Editing a helical minibinder against an SRPBCC family protein

The target, an SRPBCC family protein from Alphaproteobacteria: MKAGQSHITSAVVKAEARSVFARMADAQKLHRWSFGTWKTEIGEDGLVRGTSLFDGSSIHLRIDAYETRHIIDYHLGVDPQKLVPRIQVRVVPGEHVGLDSGHSVLTFIAWRSEAMDDDRWRRLTASHEMEVMLIKAMIESGQF

The starting binder, 64 residues long: MTKEELVRKLKRLQNKGVSVQIEVEAKVAAGGGNEDTPEVKALKREVASIFKQVVETRAAIFAQ

Computed backbone of the complex, before any changes:
């Protein structure tokens, strides 16, 4: 078991931080970019159920978005009563990192759960590497 | 192609892309962090090719 492991990856996106944040916070658009959350359904309490394109497994997700800081916590679990913050997204305005306001930095942070063996963890982190680039590509081509 | 065929293609592409990305990271680690070896460069080109197909396949699915 590899307790305490985390992974971070980022991409520069040619779009303002507010715009990128709004897309990432939208539960109805999660399936447009997420490798692990296909065929999403949103329940009465706002809880999202998704299906992995990798193995067809089900997962429950709650999105807690903090607009003033452009931070999004994705709480995940197979048990909807035991969701934990597994993934965080932060969108940093470009002007805070030496870019102009027409750019932003999209950052994915993941924390390894006790249940993730090495293979599942590597699959998650590699997926995040591809997902940030996918989101960048879709936004910059007008397809998001 | 039908939407169902495109989704099956997307599953294959994403699984393969993840696998090659894992191999990139393993080869970089085995080389002490060197990202410029011919082996790593070839794997990165493969990832880029798969990524382009992922983007195209997703665009085709959501255009319907």
């Amino acid at each position: 078991m590899k307790a305490g492991q985390s992974h971070i990856t980022s991409a520069v996106v040619k779009a303002e931080a507010r715009s990128v944040f709004a897309r990432m916070a939208d539960a109805q658009k999660l399936h447009r970019w997420s490798f692990g959350t296909w065929k999403t359904e949103i329940g009465e309490d706002g809880l999202v159920r998704g299906t992995s394109l990798f193995d067809g497994s089900s997962i429950h997700l709650r999105i807690d978005a903090y607009e003033t800081r452009h931070i999004i916590d994705y709480h995940l679990g197979v048990d909807p009563q035991k969701l934990v913050p597994r993934i965080q997204v932060r969108v940093v305005p470009g002007e805070h990192v030496g870019l102009d306001s027409g750019h932003s930095v999209l950052t994915f942070i993941a924390w390894r759960s006790e249940a993730m063996d090495d293979d599942r963890w590597r699959r998650l982190t590699a997926s995040h590497e591809m997902e940030v680039m996918l989101i960048k590509a879709m936004i910059e081509s007008g397809q998001f | 192609m039908t939407k169902e065929e495109l989704v099956r293609k997307l599953k294959r592409l994403q699984n393969k892309g993840v696998s090659v990305q894992i191999e990139v990271e393993a080869k970089v680690a085995a080389g002490g962090g060197n990202e410029d070896t011919p082996e790593v460069k070839a794997l990165k080109r493969e990832v880029a090719s798969i990524f382009k197909q992922v983007v195209e396949t997703r665009a085709a699915i959501f255009a319907q």

The site combines a helical stretch of the target, from R122 to M138, with the segment from H31 to W38 and the loop residues L53 and F54. Much of it is hydrophobic, with charges at R32, R122, R123 and E129. Binder helix 1 runs from target W38 past F35 and F54 to E129. Helix 2 sets its F51 against target M133 and L134, while its R58 hydrogen-bonds to the target backbone at H31, R32 and S34. All structures here, and every verdict on whether an edit helps, harms or preserves binding, are computed rather than measured. Each round edits the reference, meaning the best design so far.

1. G17Q+F51Y gives a large predicted loss against the starting design. Binder G17 only grazes target M130, and F51 rests against M133, L134 and A137. The edited binder cannot be placed reliably, so there are no new contacts to read. Crowding at 17 or a hydroxyl on a nonpolar patch could be responsible.

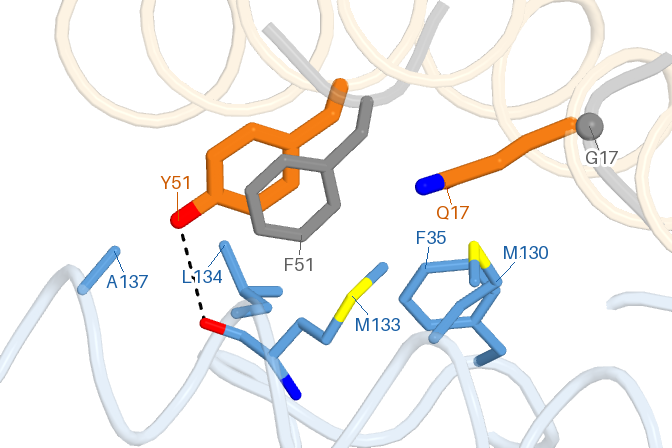
G17Q+F51Y near target M130, M133 and L134, with old side chains gray, new ones orange and target residues blue. Each close-up shows one of several predicted models, with close polar atoms joined by dashes; the text counts only contacts that most of the models share.

2. F51L+A59Q brings a predicted gain and becomes the reference. On helix 2, leucine keeps target M133 and L134 and trades A137 for M130. Q59 hydrogen-bonds to the side chain and backbone of target Q143, which alanine hardly reaches. Binder V47 and V55 also pick up target M130 and M138, respectively. Either a better nonpolar fit or the new bonds could account for the gain.

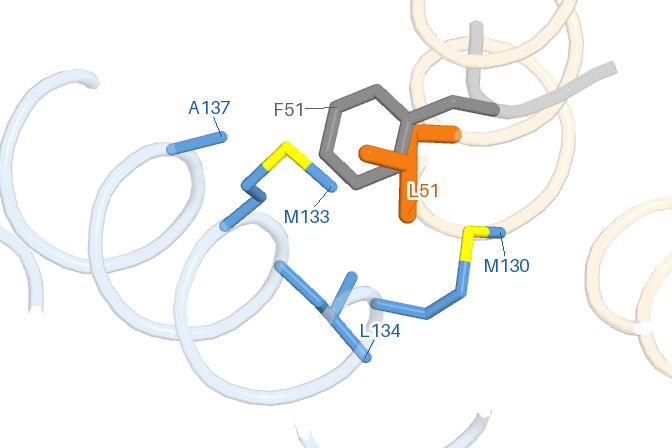
F51L beside target M130, M133, L134 and A137.

3. With Q14F+Q21N, the predicted loss is large. On helix 1, F14 adds target L53 and F54 to the glutamine's contact with F35. The shorter N21 keeps target M130 but lets go of A126 and E129, and binder V18 and I22 lose contacts too. Reduced reach toward the target helix may outweigh whatever the ring adds.

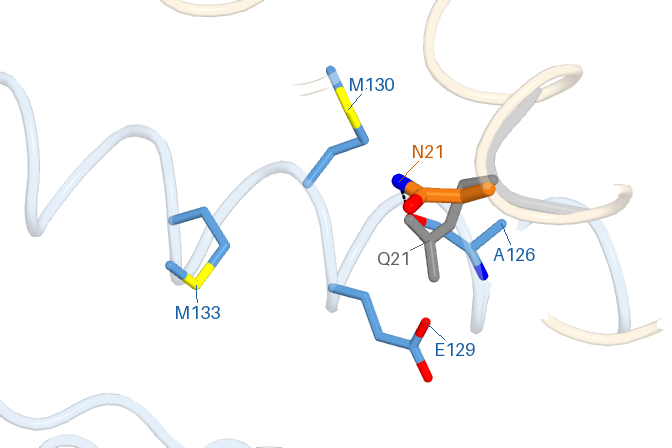
Q21N facing target A126, E129 and M130.

4. L10P+I22V is a predicted loss. P10 retains target W38 but drops L53, and V22 holds only R122, where isoleucine also covers R123 and A126. Proline lacks the amide hydrogen that a helix needs, which makes it a plausible culprit within helix 1, although the edits are not separated.

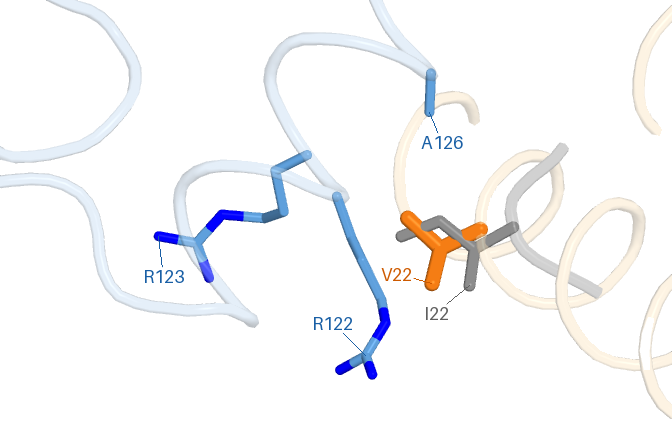
I22V next to target R122, R123 and A126.

5. A large predicted loss follows N15F+V18F+V55E. In the reference, N15 skims target F54, V18 nestles among F35, F54, R123 and S127, and V55 lies against L134 and M138. No trustworthy arrangement emerges for the variant. A ring may overfill the space at 18, and a carboxylate at 55 would face hydrophobic neighbours.

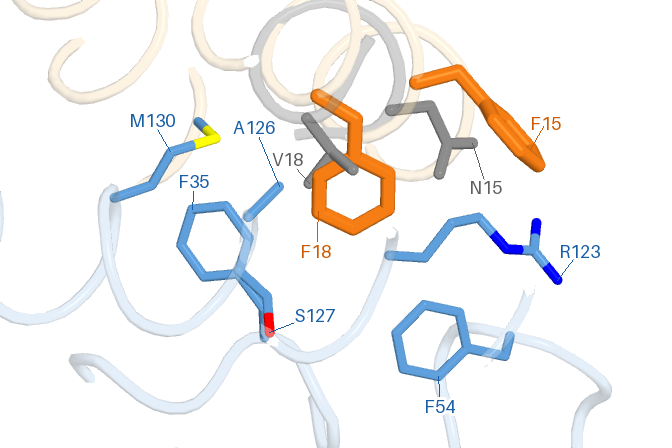
N15F+V18F near target F35, F54, R123 and S127.

6. Q21Y+L51E comes out as a predicted loss. Y21 keeps target A126 and E129 and hydrogen-bonds to the latter, but leaves M130. E51 retains M133 while giving up leucine's contacts with M130 and L134. Since binder V47 also leaves M130, poorer coverage of that methionine is a reasonable explanation.

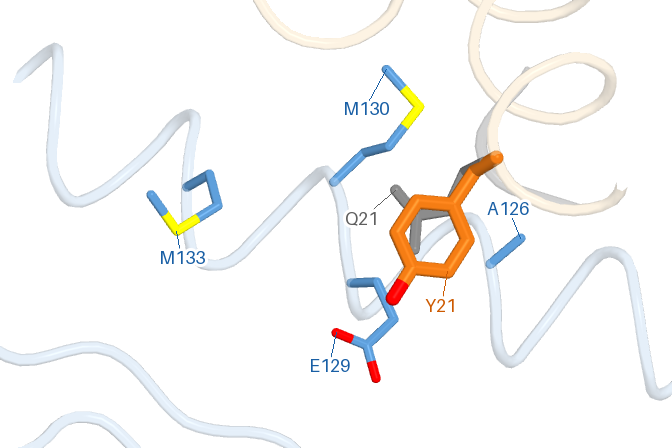
Q21Y alongside target A126, E129, M130 and M133.

7. E25M alone yields a predicted gain and is carried forward. The glutamate on helix 1 sits close to target E129, one negative charge facing another. Methionine instead lies across target T125, A126 and E129. The benefit belongs to this edit, and probably reflects both relief of the repulsion and added contact from a flexible, neutral chain.

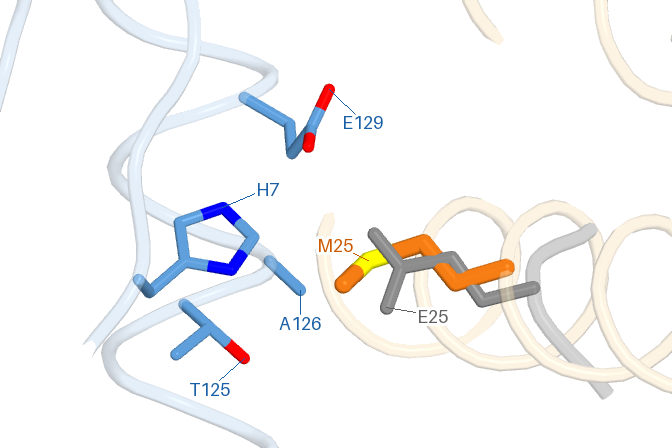
E25M opposite target T125, A126 and E129.

8. For L10S+N15Q+Q21Y, a large loss is predicted. Serine gives up leucine's hold on target W38 and L53, and Q15 loses the hydrogen bond that N15 makes to target R123 in this reference. Neither finds a steady partner. Y21 adds target M133, but binder M25 slips off E129, and the ring apparently cannot make up for what goes missing.

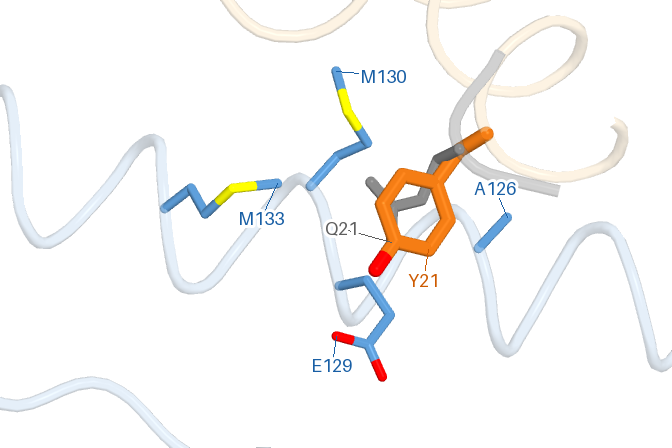
Q21Y with target A126, E129, M130 and M133 around it.

9. V18I leaves predicted binding about the same, so valine stays. Isoleucine keeps target F35, R123 and S127 but not F54, and binder I22 loses target A126. The space seems to accept another small branched side chain without rewarding the extra carbon.

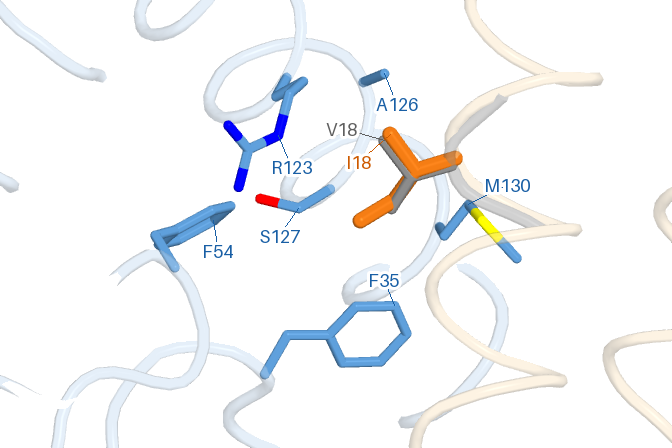
V18I among target F35, F54, R123 and S127.

10. Q21M+M25R+L51D produces a large predicted loss. M21 has the same partners as glutamine, and R25 replaces methionine's nonpolar contact with a salt bridge to target E129 and hydrogen bonds to T125. D51 bonds to the backbone of target L134 but abandons M130 and M133. A charge on that hydrophobic patch is the likeliest cost, as the E51 variant of round 6 also suggests.

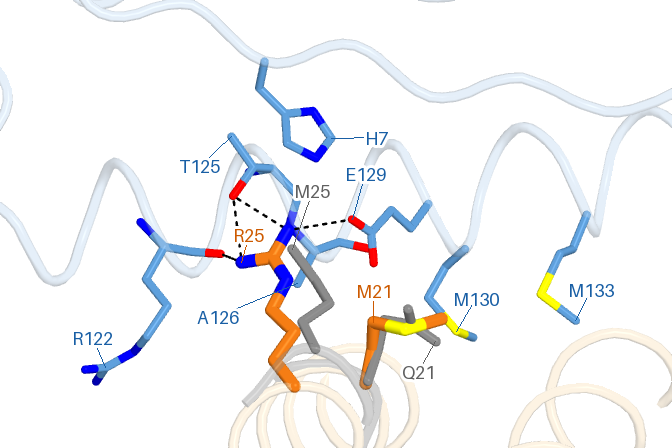
Q21M+M25R across from target T125, A126, E129 and M130.

11. V7Y+L51Y+F62L registers a predicted loss. Y7 has only a faint version of valine's contact with target W38, and L62 keeps R32 while losing H31 and W38. Y51 bonds to the backbone of target E129 but leaves L134. The binder shifts, and its L10 comes off W38 and L53, so the cost may be spread across the interface.

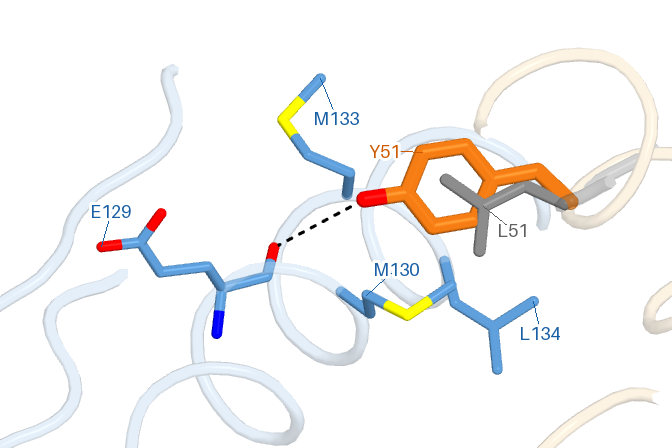
L51Y beside target E129, M130, M133 and L134.

12. I22K makes no appreciable difference to predicted binding and is not kept. Lysine stays against target R122 but releases R123 and A126. Elsewhere, binder Q21 gains a hydrogen bond to target E129 and V7 loses W38. That a positive charge is tolerated beside arginine suggests position 22 has room to point toward solvent.

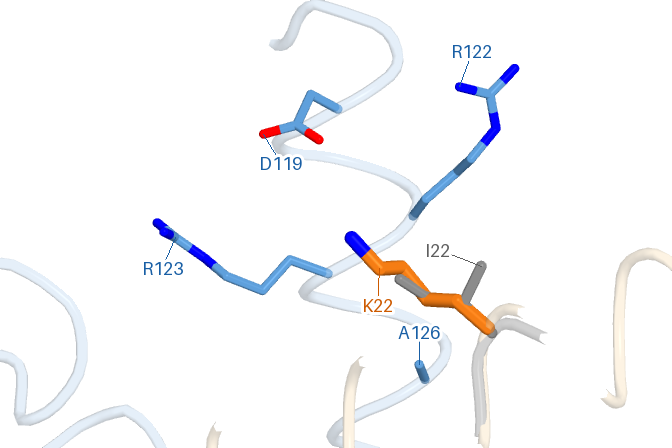
I22K near target D119, R122, R123 and A126.

13. V7Y+V18A+L51F leads to a large predicted loss. The binder settles differently: A18 leaves valine's partners for target L134, and F51 moves over to F35, F54, A126 and S127, retaining only M130. Binder Y7 and L10 are both off target W38. Shrinking residue 18 may remove a knob that holds the helices in register, though the other edits could contribute.

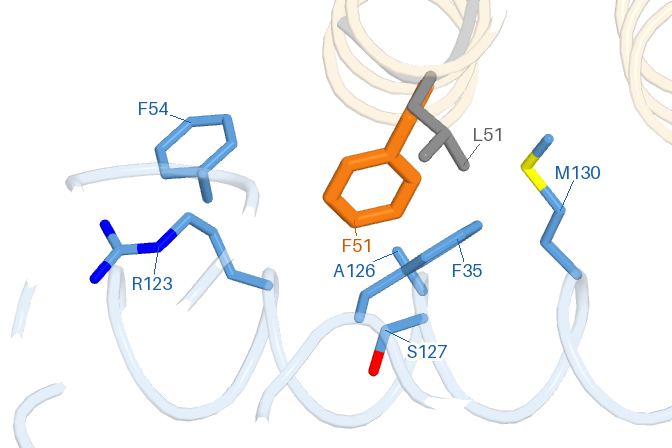
L51F near target F35, F54, S127 and M130, with the old binder superposed on the new pose.

14. The prediction for V18R+Q59Y is a large loss. R18 hydrogen-bonds to target S127 and keeps R123, but forfeits valine's contacts with F35 and F54. Y59 loses the hydrogen bond to target Q143, and binder L10, I61 and F62 all lift off W38. A long, charged chain probably suits the aromatic surroundings of 18 poorly.

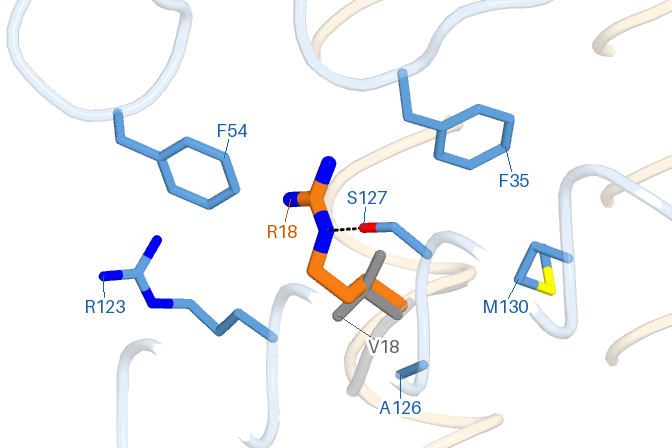
V18R among target F35, F54, R123 and S127.

15. V7I+K11E is predicted to be neutral, and the reference stands. Early in helix 1, I7 meets target W38 as valine does, and E11 meets L53 as lysine does. Tolerance of the charge reversal suggests that position 11 mostly uses the hydrocarbon stem of its side chain.

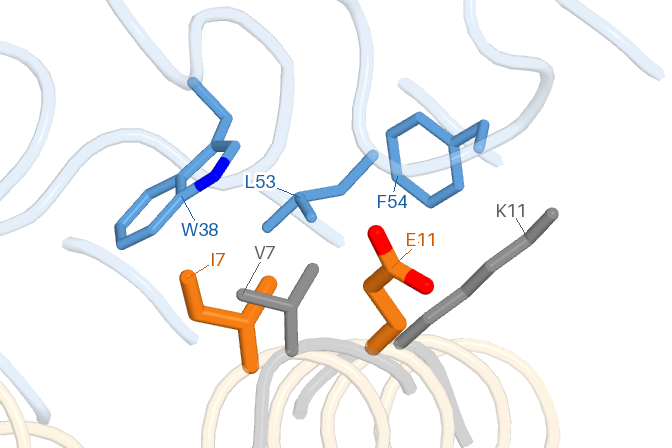
V7I+K11E against target W38, L53 and F54.

16. V18W+M25V+V55M incurs a large predicted loss. W18 adds target A126 and M130 and a hydrogen bond to S127, and M55 reaches Q143 as well as M138. However, V25 keeps only a glancing contact with target E129, and binder I22 loses R123 and A126. The indole may prop helix 1 away while valine gives up methionine's reach.

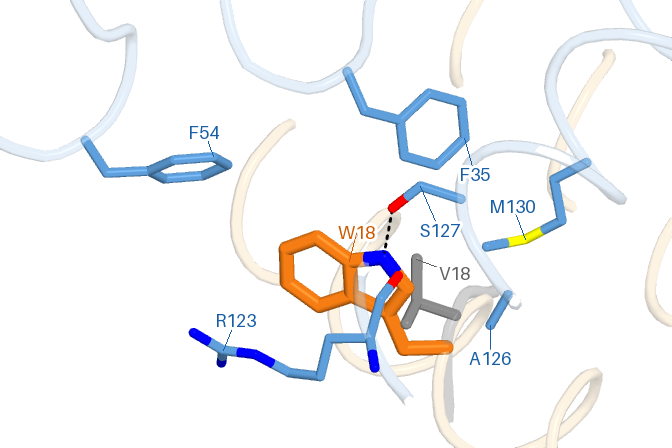
V18W surrounded by target F35, F54, R123, S127 and M130.

17. Predicted binding holds level with I22H+F62Q, and neither edit is adopted. H22 keeps only target R122. Near the end of helix 2, Q62 just brushes target H31 and R32, where phenylalanine engages both along with W38. Neither original side chain appears essential.

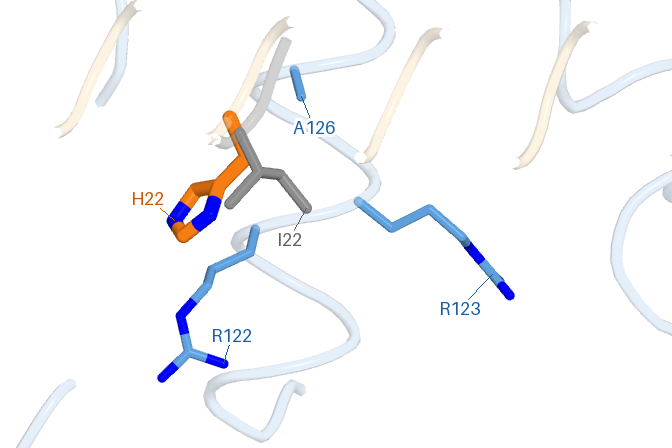
I22H next to target R122, R123 and A126.

18. I22L+Q59L shows neither a predicted gain nor a loss, leaving the reference in place. L22 keeps target R122 and A126 but not R123, and L59 still touches Q143 without hydrogen-bonding to it. That bond therefore looks dispensable, which hints, without proving it, that F51L matters in round 2.

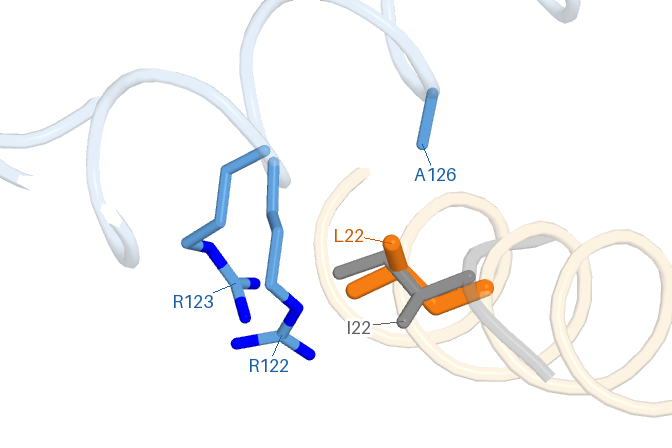
I22L facing target R122, R123 and A126.

19. Q14F+N15Y+S19E delivers a predicted gain and becomes the reference. F14 extends from target F35 onto L53 and F54, and Y15 exchanges asparagine's bond to R123 for bonds to the backbone of L53 and F54. E19 has no steady partner, where serine grazes R123. Binder V18 moves from target F35 and S127 to M130, and binder V54 picks up F35. Closer engagement of the target loop is the likely benefit, though no edit is isolated. F14 makes the same contacts in round 3, so that loss may stem from Q21N or from the different background.

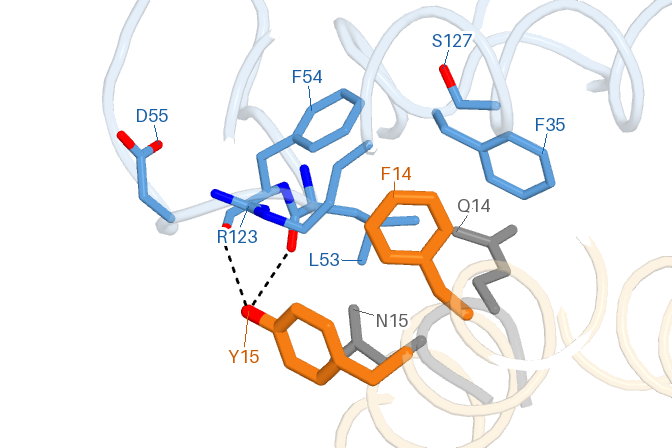
Q14F+N15Y beside target F35, L53, F54 and R123.

The round 19 design is the best overall, a large predicted gain over the start, and carries Q14F+N15Y+S19E+E25M+F51L+A59Q: MTKEELVRKLKRLFYKGVEVQIEVMAKVAAGGGNEDTPEVKALKREVASILKQVVETRQAIFAQ

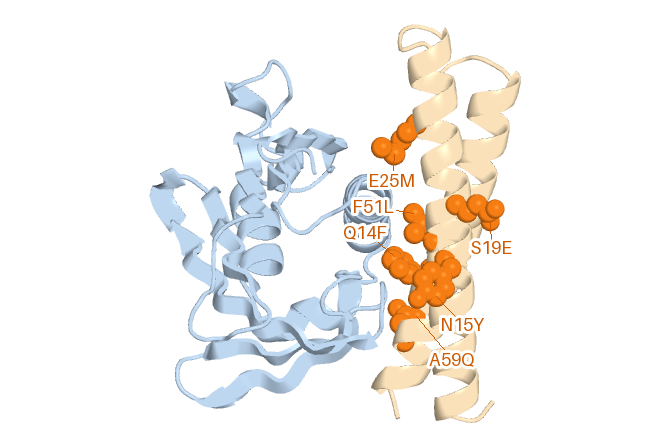
The whole final complex, with the target pale blue, the binder pale orange and side chains that differ from the start as orange spheres.

The predictions favor a binder that covers this target's hydrophobic surface with well-fitted side chains. On helix 2, that means leucine at 51 against target M130, M133 and L134, supported by valines at 54 and 55. Binder R58 bonds to the target backbone in both the first and final designs, although no edit tests it. On helix 1, they favor leucine at 10 against target W38 and L53, valine or isoleucine at 18, glutamine at 21, and a long neutral chain such as methionine at 25, the only gain traced to a single edit. Aromatics at 14 and 15, introduced together with E19, appear to suit the target loop at L53 and F54.

Binder positions 11, 22, 59 and 62 look more forgiving, and 7 accepts isoleucine. The predictions argue against an acid at 25 facing target E129. With less certainty, because those edits come in combinations, they also disfavor acids or aromatics at 51, a bulky, charged or very small residue at 18, and proline or serine at 10. New hydrogen bonds, and even a salt bridge, are not expected to rescue a design that gives up the central hydrophobic contacts.